Student: This site crowds tryptophan, phenylalanine and histidine side chains together, with an arginine at one edge and acids at another. How can one small protein satisfy greasy rings and charges at once? The target is a bleomycin resistance protein:
Target: MRQTVIPQLRVLSAERSLPFYVDGLGFSVDWQHQFEPGFPLFLQITREGQTLFLTEHTGDCEVGGAVYLIVPDVDECHRRFRANGVTPTEAPHDTPWGSREMSVTDPDGNRLRFATDAD
The binder is a 93-residue minibinder:
Starting design: SLEEMLDYELSRLLAAARARAEELGSEEAARALGDEMARKVVELARRYAERMGGESPDEIARRMVRALRASELPPVVVERLERAVEALERARQ

Structure prediction before any mutation:
Amino acid sequence: MRQTVIPQLRVLSAERSLPFYVDGLGFSVDWQHQFEPGFPLFLQITREGQTLFLTEHTGDCEVGGAVYLIVPDVDECHRRFRANGVTPTEAPHDTPWGSREMSVTDPDGNRLRFATDAD
Amino acid sequence: SLEEMLDYELSRLLAAARARAEELGSEEAARALGDEMARKVVELARRYAERMGGESPDEIARRMVRALRASELPPVVVERLERAVEALERARQ
């Protein structure tokens, strides 16, 4: 099923941020846009069917955004992320509302919460 | 800057076009997408040429299409974009 909402996160430098998303979290870059050399980059990235935009552009959104990503097995995500050198801001834990969640933070303070629903 | 604003509008156009390209079921639909993108590129180029004051619409459109070509759009879409810029270049002559 195609995703109908694509969160957009501001990054200060795609060169700095992409190793975190690609090498650390396992996203792939679908495409990127740069008007000319020296202009801000705009990228689409996807991991296991979940797509985000990353933008260096100013004036649209700011660093410190947050996204909530429902995944089949957040403990497996944790194992993969740790193996790739990513230390979660909050390790996987059970929530009072019936999910199991982990949080990671990118180099610019954007928060990604990965969650597996109970049941 | 005006160039950053143009760049941002172009990135939004590209994102929308890429989403629609995934849904294309025929060559007719791909050509229609290309024609729509071309119309928007020409519209943006004319608007920003007027505001920026230093380049003609065809010069701005050429810069925009060069950037879009790097984004791996379907060939028929690229062909329509190229045709539109060539028409602007001829009209400037």

Tutor: Mostly by matching each spot separately. Helix 1 of the binder lies across the target's strand residues W31, H33 and F42 and its loop residues F35, F39 and H57, while helix 3 adds contacts near F35 and E36. Every structure here is a computed model, and every effect on binding comes from a computed interface score, not an experiment.

Student: The first candidate makes two replacements in helix 1, Y8L and R18H. How does it do?

Tutor: It is expected to be a much stronger binder, so L8 and H18 enter the baseline. Y8 lay against the target's H57 and D60 and hydrogen-bonded to D60; L8 keeps the contact without the bond. H18 still covers W31, as R18 did. One possible reason is that histidine's flat ring suits tryptophan, though the pair was tested together.

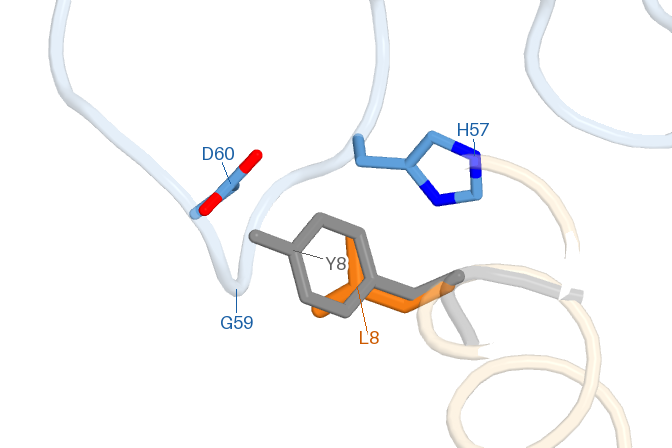
Y8L near target residues H57, G59 and D60, with the old side chain gray, the new one orange and the target's residues blue. Dashes in these pictures mark polar contacts in a single prediction; the text goes by what most predictions agree on, which may be fewer bonds.

Student: Next, D7R in helix 1 comes with A67L in helix 3. Does that help?

Tutor: No, this candidate ranks far worse, and the baseline stays. D7 hydrogen-bonds to the target's H33 and touches F35, F39 and H57; A67 rests on F35. The model can't place the variant reliably, so its new contacts can't be read. Arginine reverses the charge at 7 and adds bulk, which may be part of the trouble.

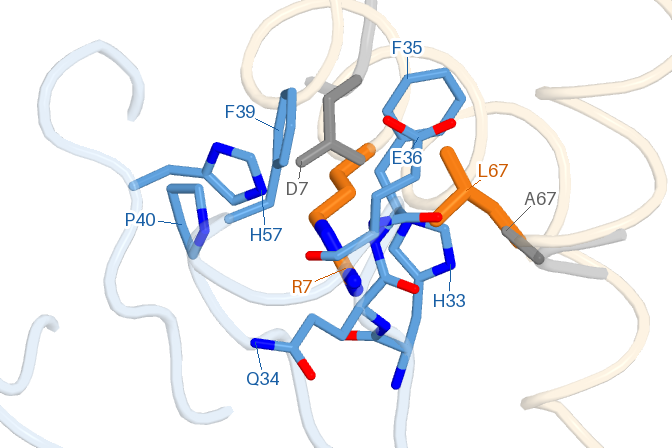
D7R and A67L, laid onto the earlier design's pose, near target residues H33, Q34, F35, E36, F39, P40 and H57.

Student: What about two large aromatics, E23W at the end of helix 1 and A67Y in helix 3?

Tutor: That is also predicted to bind far more weakly, and it is not kept. E23 forms a salt bridge with the target's R2, which tryptophan cannot do, and A67 sits against F35. Again the predicted placement is unreliable. Bulk at 67 may be hard to fit, but neither replacement can be blamed alone.

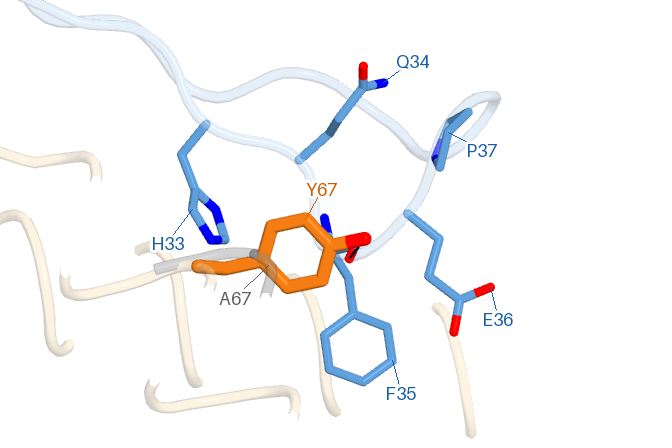
A67Y near target residues H33, Q34, F35, E36 and P37.

Student: E22M in helix 1 and A70L in helix 3 both add greasy surface. Better or worse?

Tutor: Far worse in the ranking, so neither is carried forward. E22 only grazes the target's R2 and Q44, and M22 loses even that; position 70 merely brushes Q32 before and after. Losing a negative charge near R2 may hurt. Still, D7 and S11 gain hydrogen bonds, so the contacts don't explain so large a drop.

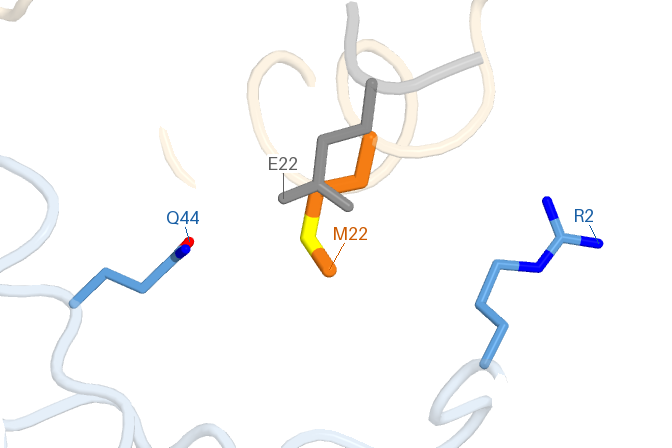
E22M near target residues R2 and Q44.

Student: Now A15V, mid-helix 1, with E23N?

Tutor: The two designs rank about level, and the baseline is unchanged. A15 touches the target's W31 and F53, and V15 adds F42. Meanwhile N23 gives up the salt bridge with R2 and hardly reaches it. A little extra greasy contact may offset the lost charge pair.

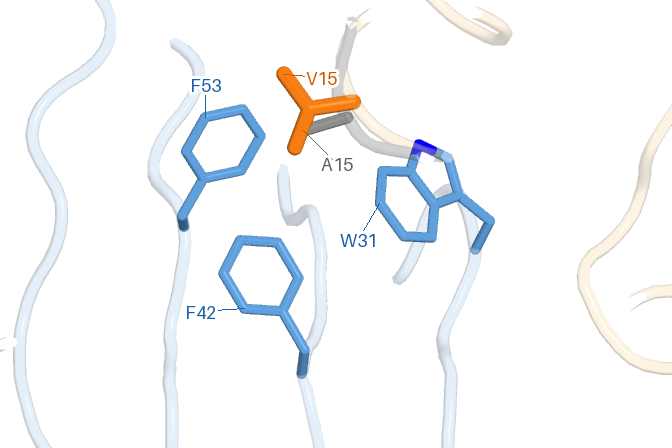
A15V near target residues W31, F42 and F53.

Student: E3V, near the start of helix 1, is paired with another try at A67L. What happens?

Tutor: This candidate is expected to be a much weaker binder, and the baseline stands. V3 keeps E3's contact with the target's F39 and adds F35, while L67 still meets F35. Elsewhere, S71 loses its hydrogen bond to the backbone of Q32 and E72 leaves W31. The local contacts look intact, so they don't account for the result.

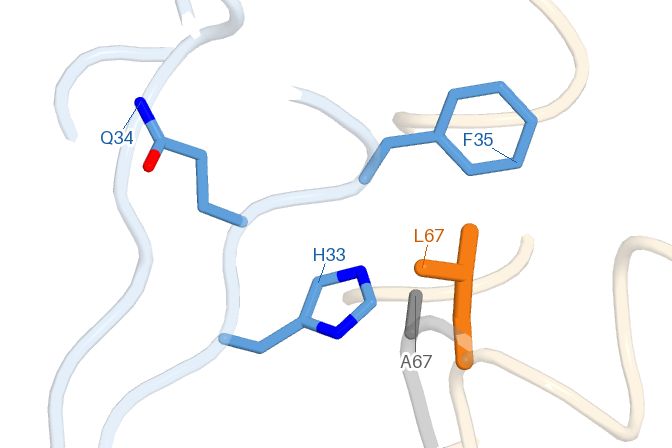
A67L near target residues H33, Q34 and F35.

Student: How about L8S with S11P, both in helix 1?

Tutor: It ranks far worse and is dropped. L8 covers the target's H57 and D60, whereas S8 only grazes D60. P11 keeps F42 and adds H57, but D7 loses F35 and F39 and trades its hydrogen bond to H33 for one to H57. Proline tends to disturb a helix, which could explain the shift, though L8S may contribute.

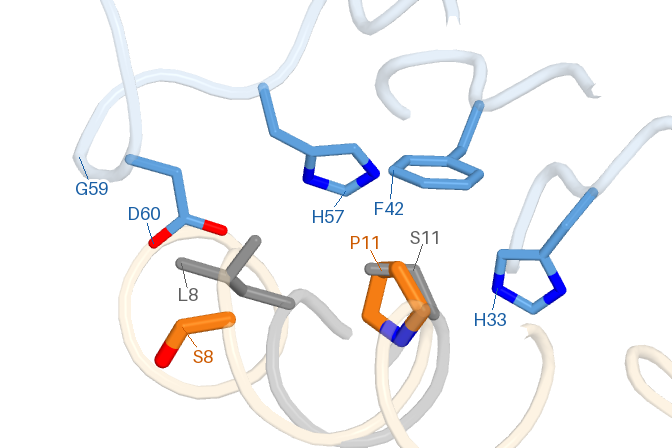
L8S and S11P near target residues H33, F42, H57, G59 and D60.

Student: And L14K with A15G, facing the strands?

Tutor: Predicted binding falls sharply, so L14 and A15 remain. K14 still touches the target's W31 and H33 and even hydrogen-bonds to the backbone of Q32. G15, however, has almost no contact with W31 and F53, where A15 sat snugly. Glycine's missing side chain is a plausible cause, but the lysine was changed at the same time.

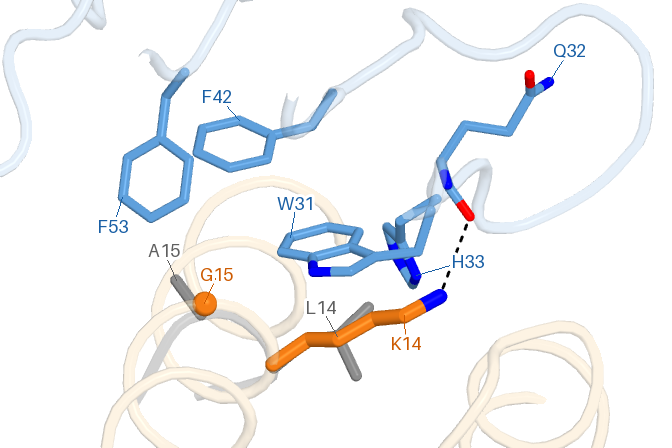
L14K and A15G near target residues W31, Q32, H33, F42 and F53.

Student: S71H, at the end of helix 3, and E72T, in the loop after it: any gain?

Tutor: No, the candidate ranks worse and the baseline holds. S71's hydrogen bond to the backbone of the target's Q32 gives way to H71 lying against W31 and H33. T72 loses E72's contact with W31, and L14 leaves W31 too. The new ring may be displacing contacts already made there.

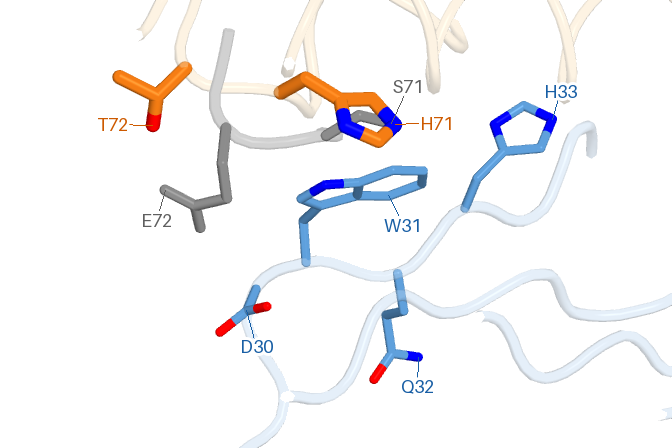
S71H and E72T near target residues D30, W31, Q32 and H33.

Student: S11A and L14A both trim helix 1. Does losing side chain cost binding?

Tutor: Here it is expected to give a stronger binder, and A11 and A14 join the baseline. A11 keeps S11's contact with the target's F42 and adds H33; A14 keeps H33 but gives up W31. D7 now hydrogen-bonds to both H33 and H57. Contacts from M64, S71 and E72 vanish, so the gain isn't a matter of counting; smaller side chains may simply let the helix settle better.

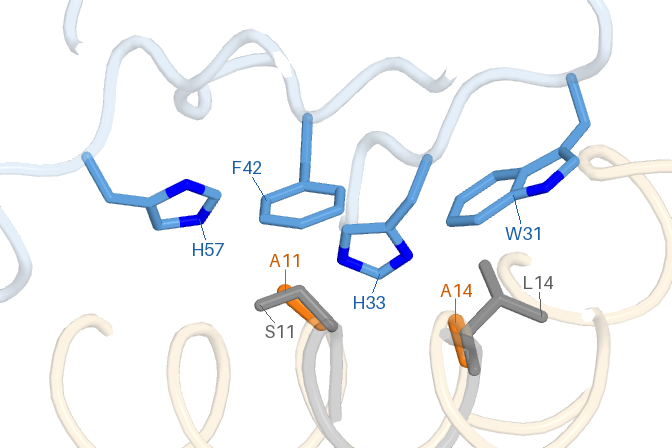
S11A and L14A near target residues W31, H33, F42 and H57.

Student: With that baseline, what do H18L and E22Y do?

Tutor: They make a candidate that ranks far worse, so H18 and E22 stay. L18 still touches the target's W31. E22 now forms a salt bridge with R2, while Y22 only skims R2 and Q44. Losing that charge pair is a likely contributor, though H18L can't be cleared.

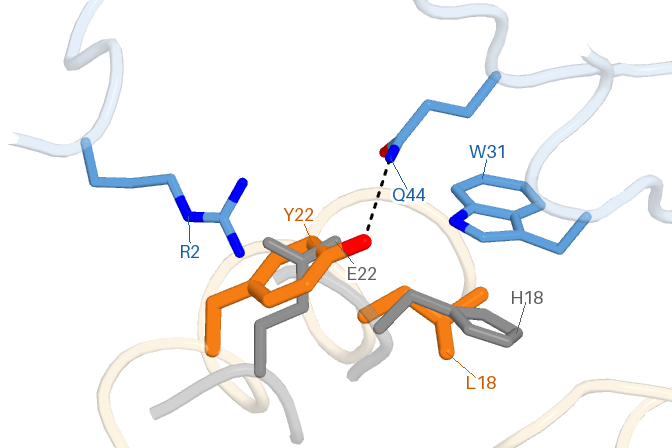
H18L and E22Y near target residues R2, W31 and Q44.

Student: L10V is a mild trim, and H18R restores the starting residue. Is that harmless?

Tutor: Far from it: predicted binding is much weaker, and neither is adopted. Yet V10 still meets the target's H33 and F35, R18 still meets W31, and L6 even gains F35. The contacts don't explain the loss. Replacing histidine's ring with a charged chain may matter, but the test doesn't separate the two.

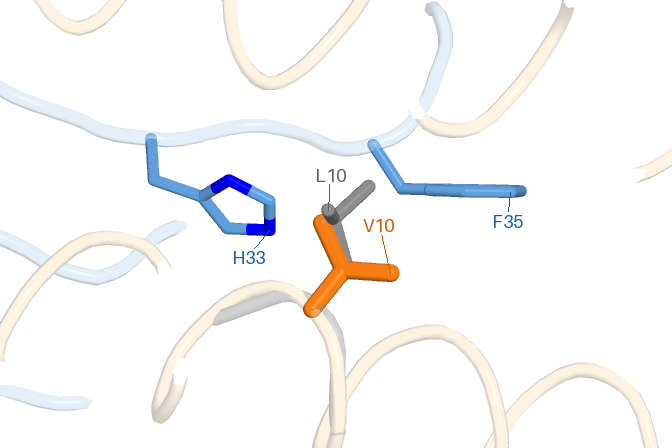
L10V near target residues H33 and F35.

Student: Then L6I and L10F, again in helix 1?

Tutor: There is little to choose between this candidate and the baseline, which is retained. F10 holds the target's H33 and F35, while I6 loses L6's slight touch on F35. M64 gains F35 and S71 gains H33, but D7 loses its bond to H33 and its contact with F35, and A11 leaves H33. Gains and losses may roughly cancel.

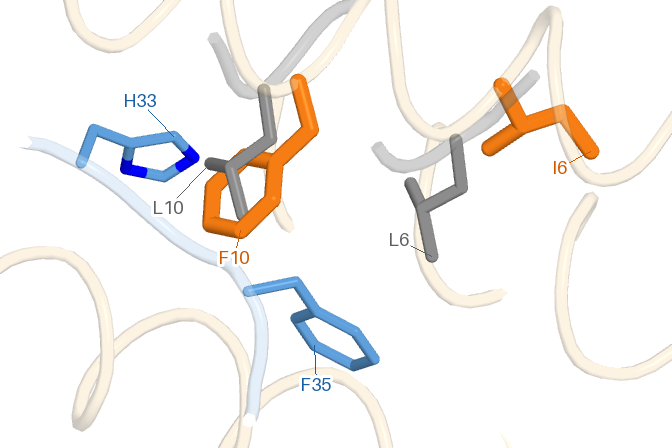
L6I and L10F near target residues H33 and F35.

Student: D7S keeps a polar group, and H18Q does too. Is that enough?

Tutor: Apparently not; it is expected to be a weaker binder and isn't kept. S7 still touches the target's F35 and F39 and hydrogen-bonds to H57, but loses the bond to H33. Q18 stays on W31. Aspartate's negative charge may suit the two histidines better than neutral serine, with H18Q a possible second cause.

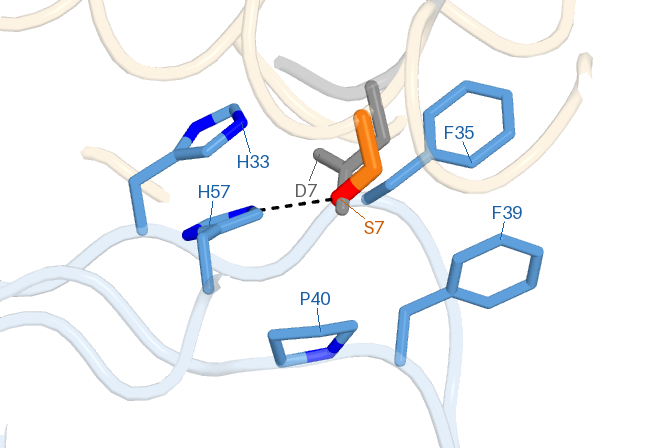
D7S near target residues H33, F35, F39, P40 and H57.

Student: L10N puts a polar group among rings, and A19R puts a positive charge near R2. What is the outcome?

Tutor: This candidate ranks better, so N10 and R19 join the baseline. N10 keeps L10's contacts with the target's H33 and F35 and adds a hydrogen bond to H33, although D7 loses its own. A19 touched nothing; R19 reaches I6 and hydrogen-bonds to the backbone of Q3, despite the like charge of R2 nearby. Those added polar contacts may outweigh the repulsion.

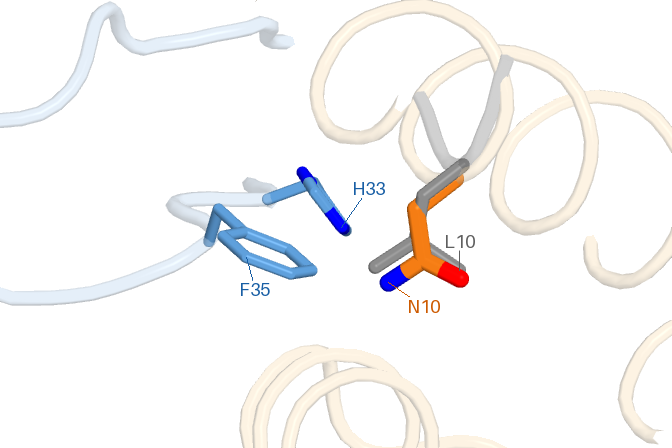
L10N near target residues H33 and F35.

Student: Next come D7Y and, in helix 3, R63W. More rings for an aromatic site?

Tutor: Even so, it ranks worse, and D7 and R63 stay. Y7 keeps the target's F35 and F39 but loses H57 and the hydrogen bond there. W63 stays on F35 but drops the salt bridge with E36, which R66 picks up. E22 also loses its salt bridge with R2. Trading charge for aromatic surface seems a poor exchange here.

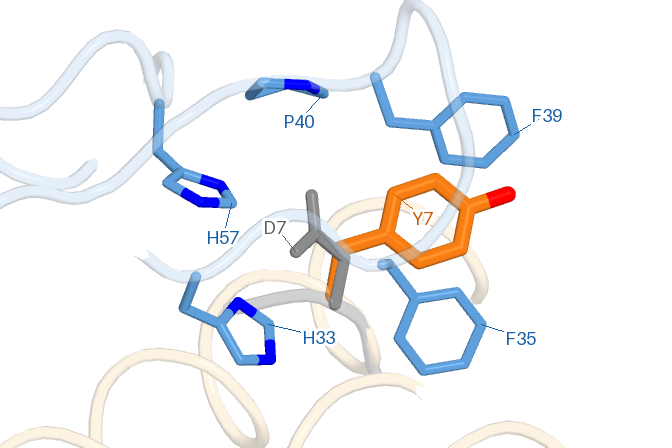
D7Y near target residues H33, F35, F39, P40 and H57.

Student: And R19Y with E23Y, around R2?

Tutor: No real change is predicted, so R19 and E23 stay. Y19 gives up the target's Q3 and I6, but lies against R2 and bonds to it through its own backbone. Y23 touches R2, as E23 did, and A15 loses F42. Tyrosine rings can rest against an arginine, which may make up for what is lost.

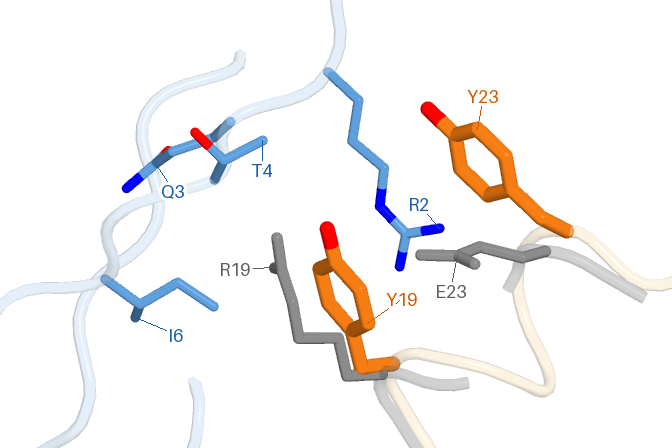
R19Y and E23Y near target residues R2, Q3, T4 and I6.

Student: Which sequence is the overall best, and what does this target want?

Tutor: The best is the baseline carrying Y8L, R18H, S11A, L14A, L10N and A19R, predicted to be a much stronger binder than the start:
Final design: SLEEMLDLENARLAAAAHRRAEELGSEEAARALGDEMARKVVELARRYAERMGGESPDEIARRMVRALRASELPPVVVERLERAVEALERARQ

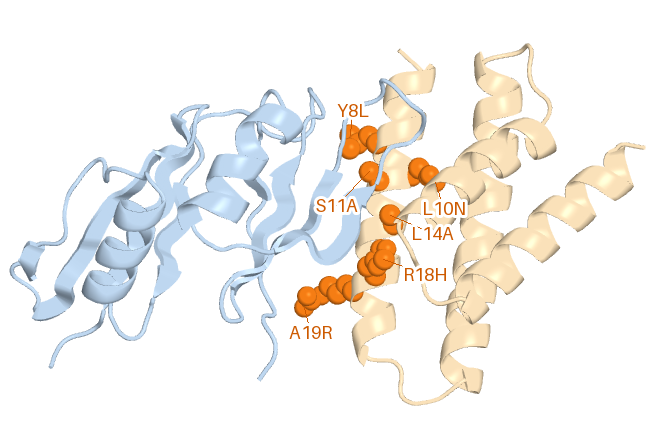
The whole final complex, with the target pale blue, the binder pale orange and the side chains that differ from the start shown as orange spheres.

Student: So what should I carry to a new design?

Tutor: The predictions favor helix 1 as the main contact surface. Keep aspartate at 7, beside the target's H33, F35, F39 and H57; arginine, serine and tyrosine all came in weaker candidates. Favor leucine at 8 against H57 and D60, and histidine at 18 against W31, where leucine, arginine and glutamine each accompanied a loss. Use small alanines at 11, 14 and 15; valine is tolerated at 15, while proline at 11 and glycine at 15 look risky. Asparagine at 10 can bond to H33, and phenylalanine seems tolerable there.

Near R2, keep glutamate at 22. Position 23 is more forgiving, since asparagine and tyrosine cost little, though tryptophan came with a large loss. Arginine or tyrosine can serve at 19. On helix 3, R63 pairs with E36, and alanine at 67 is the cautious choice, as every larger residue tried there came in a much weaker candidate. Nearly all these edits came in pairs, so treat each lesson as a lead to test singly.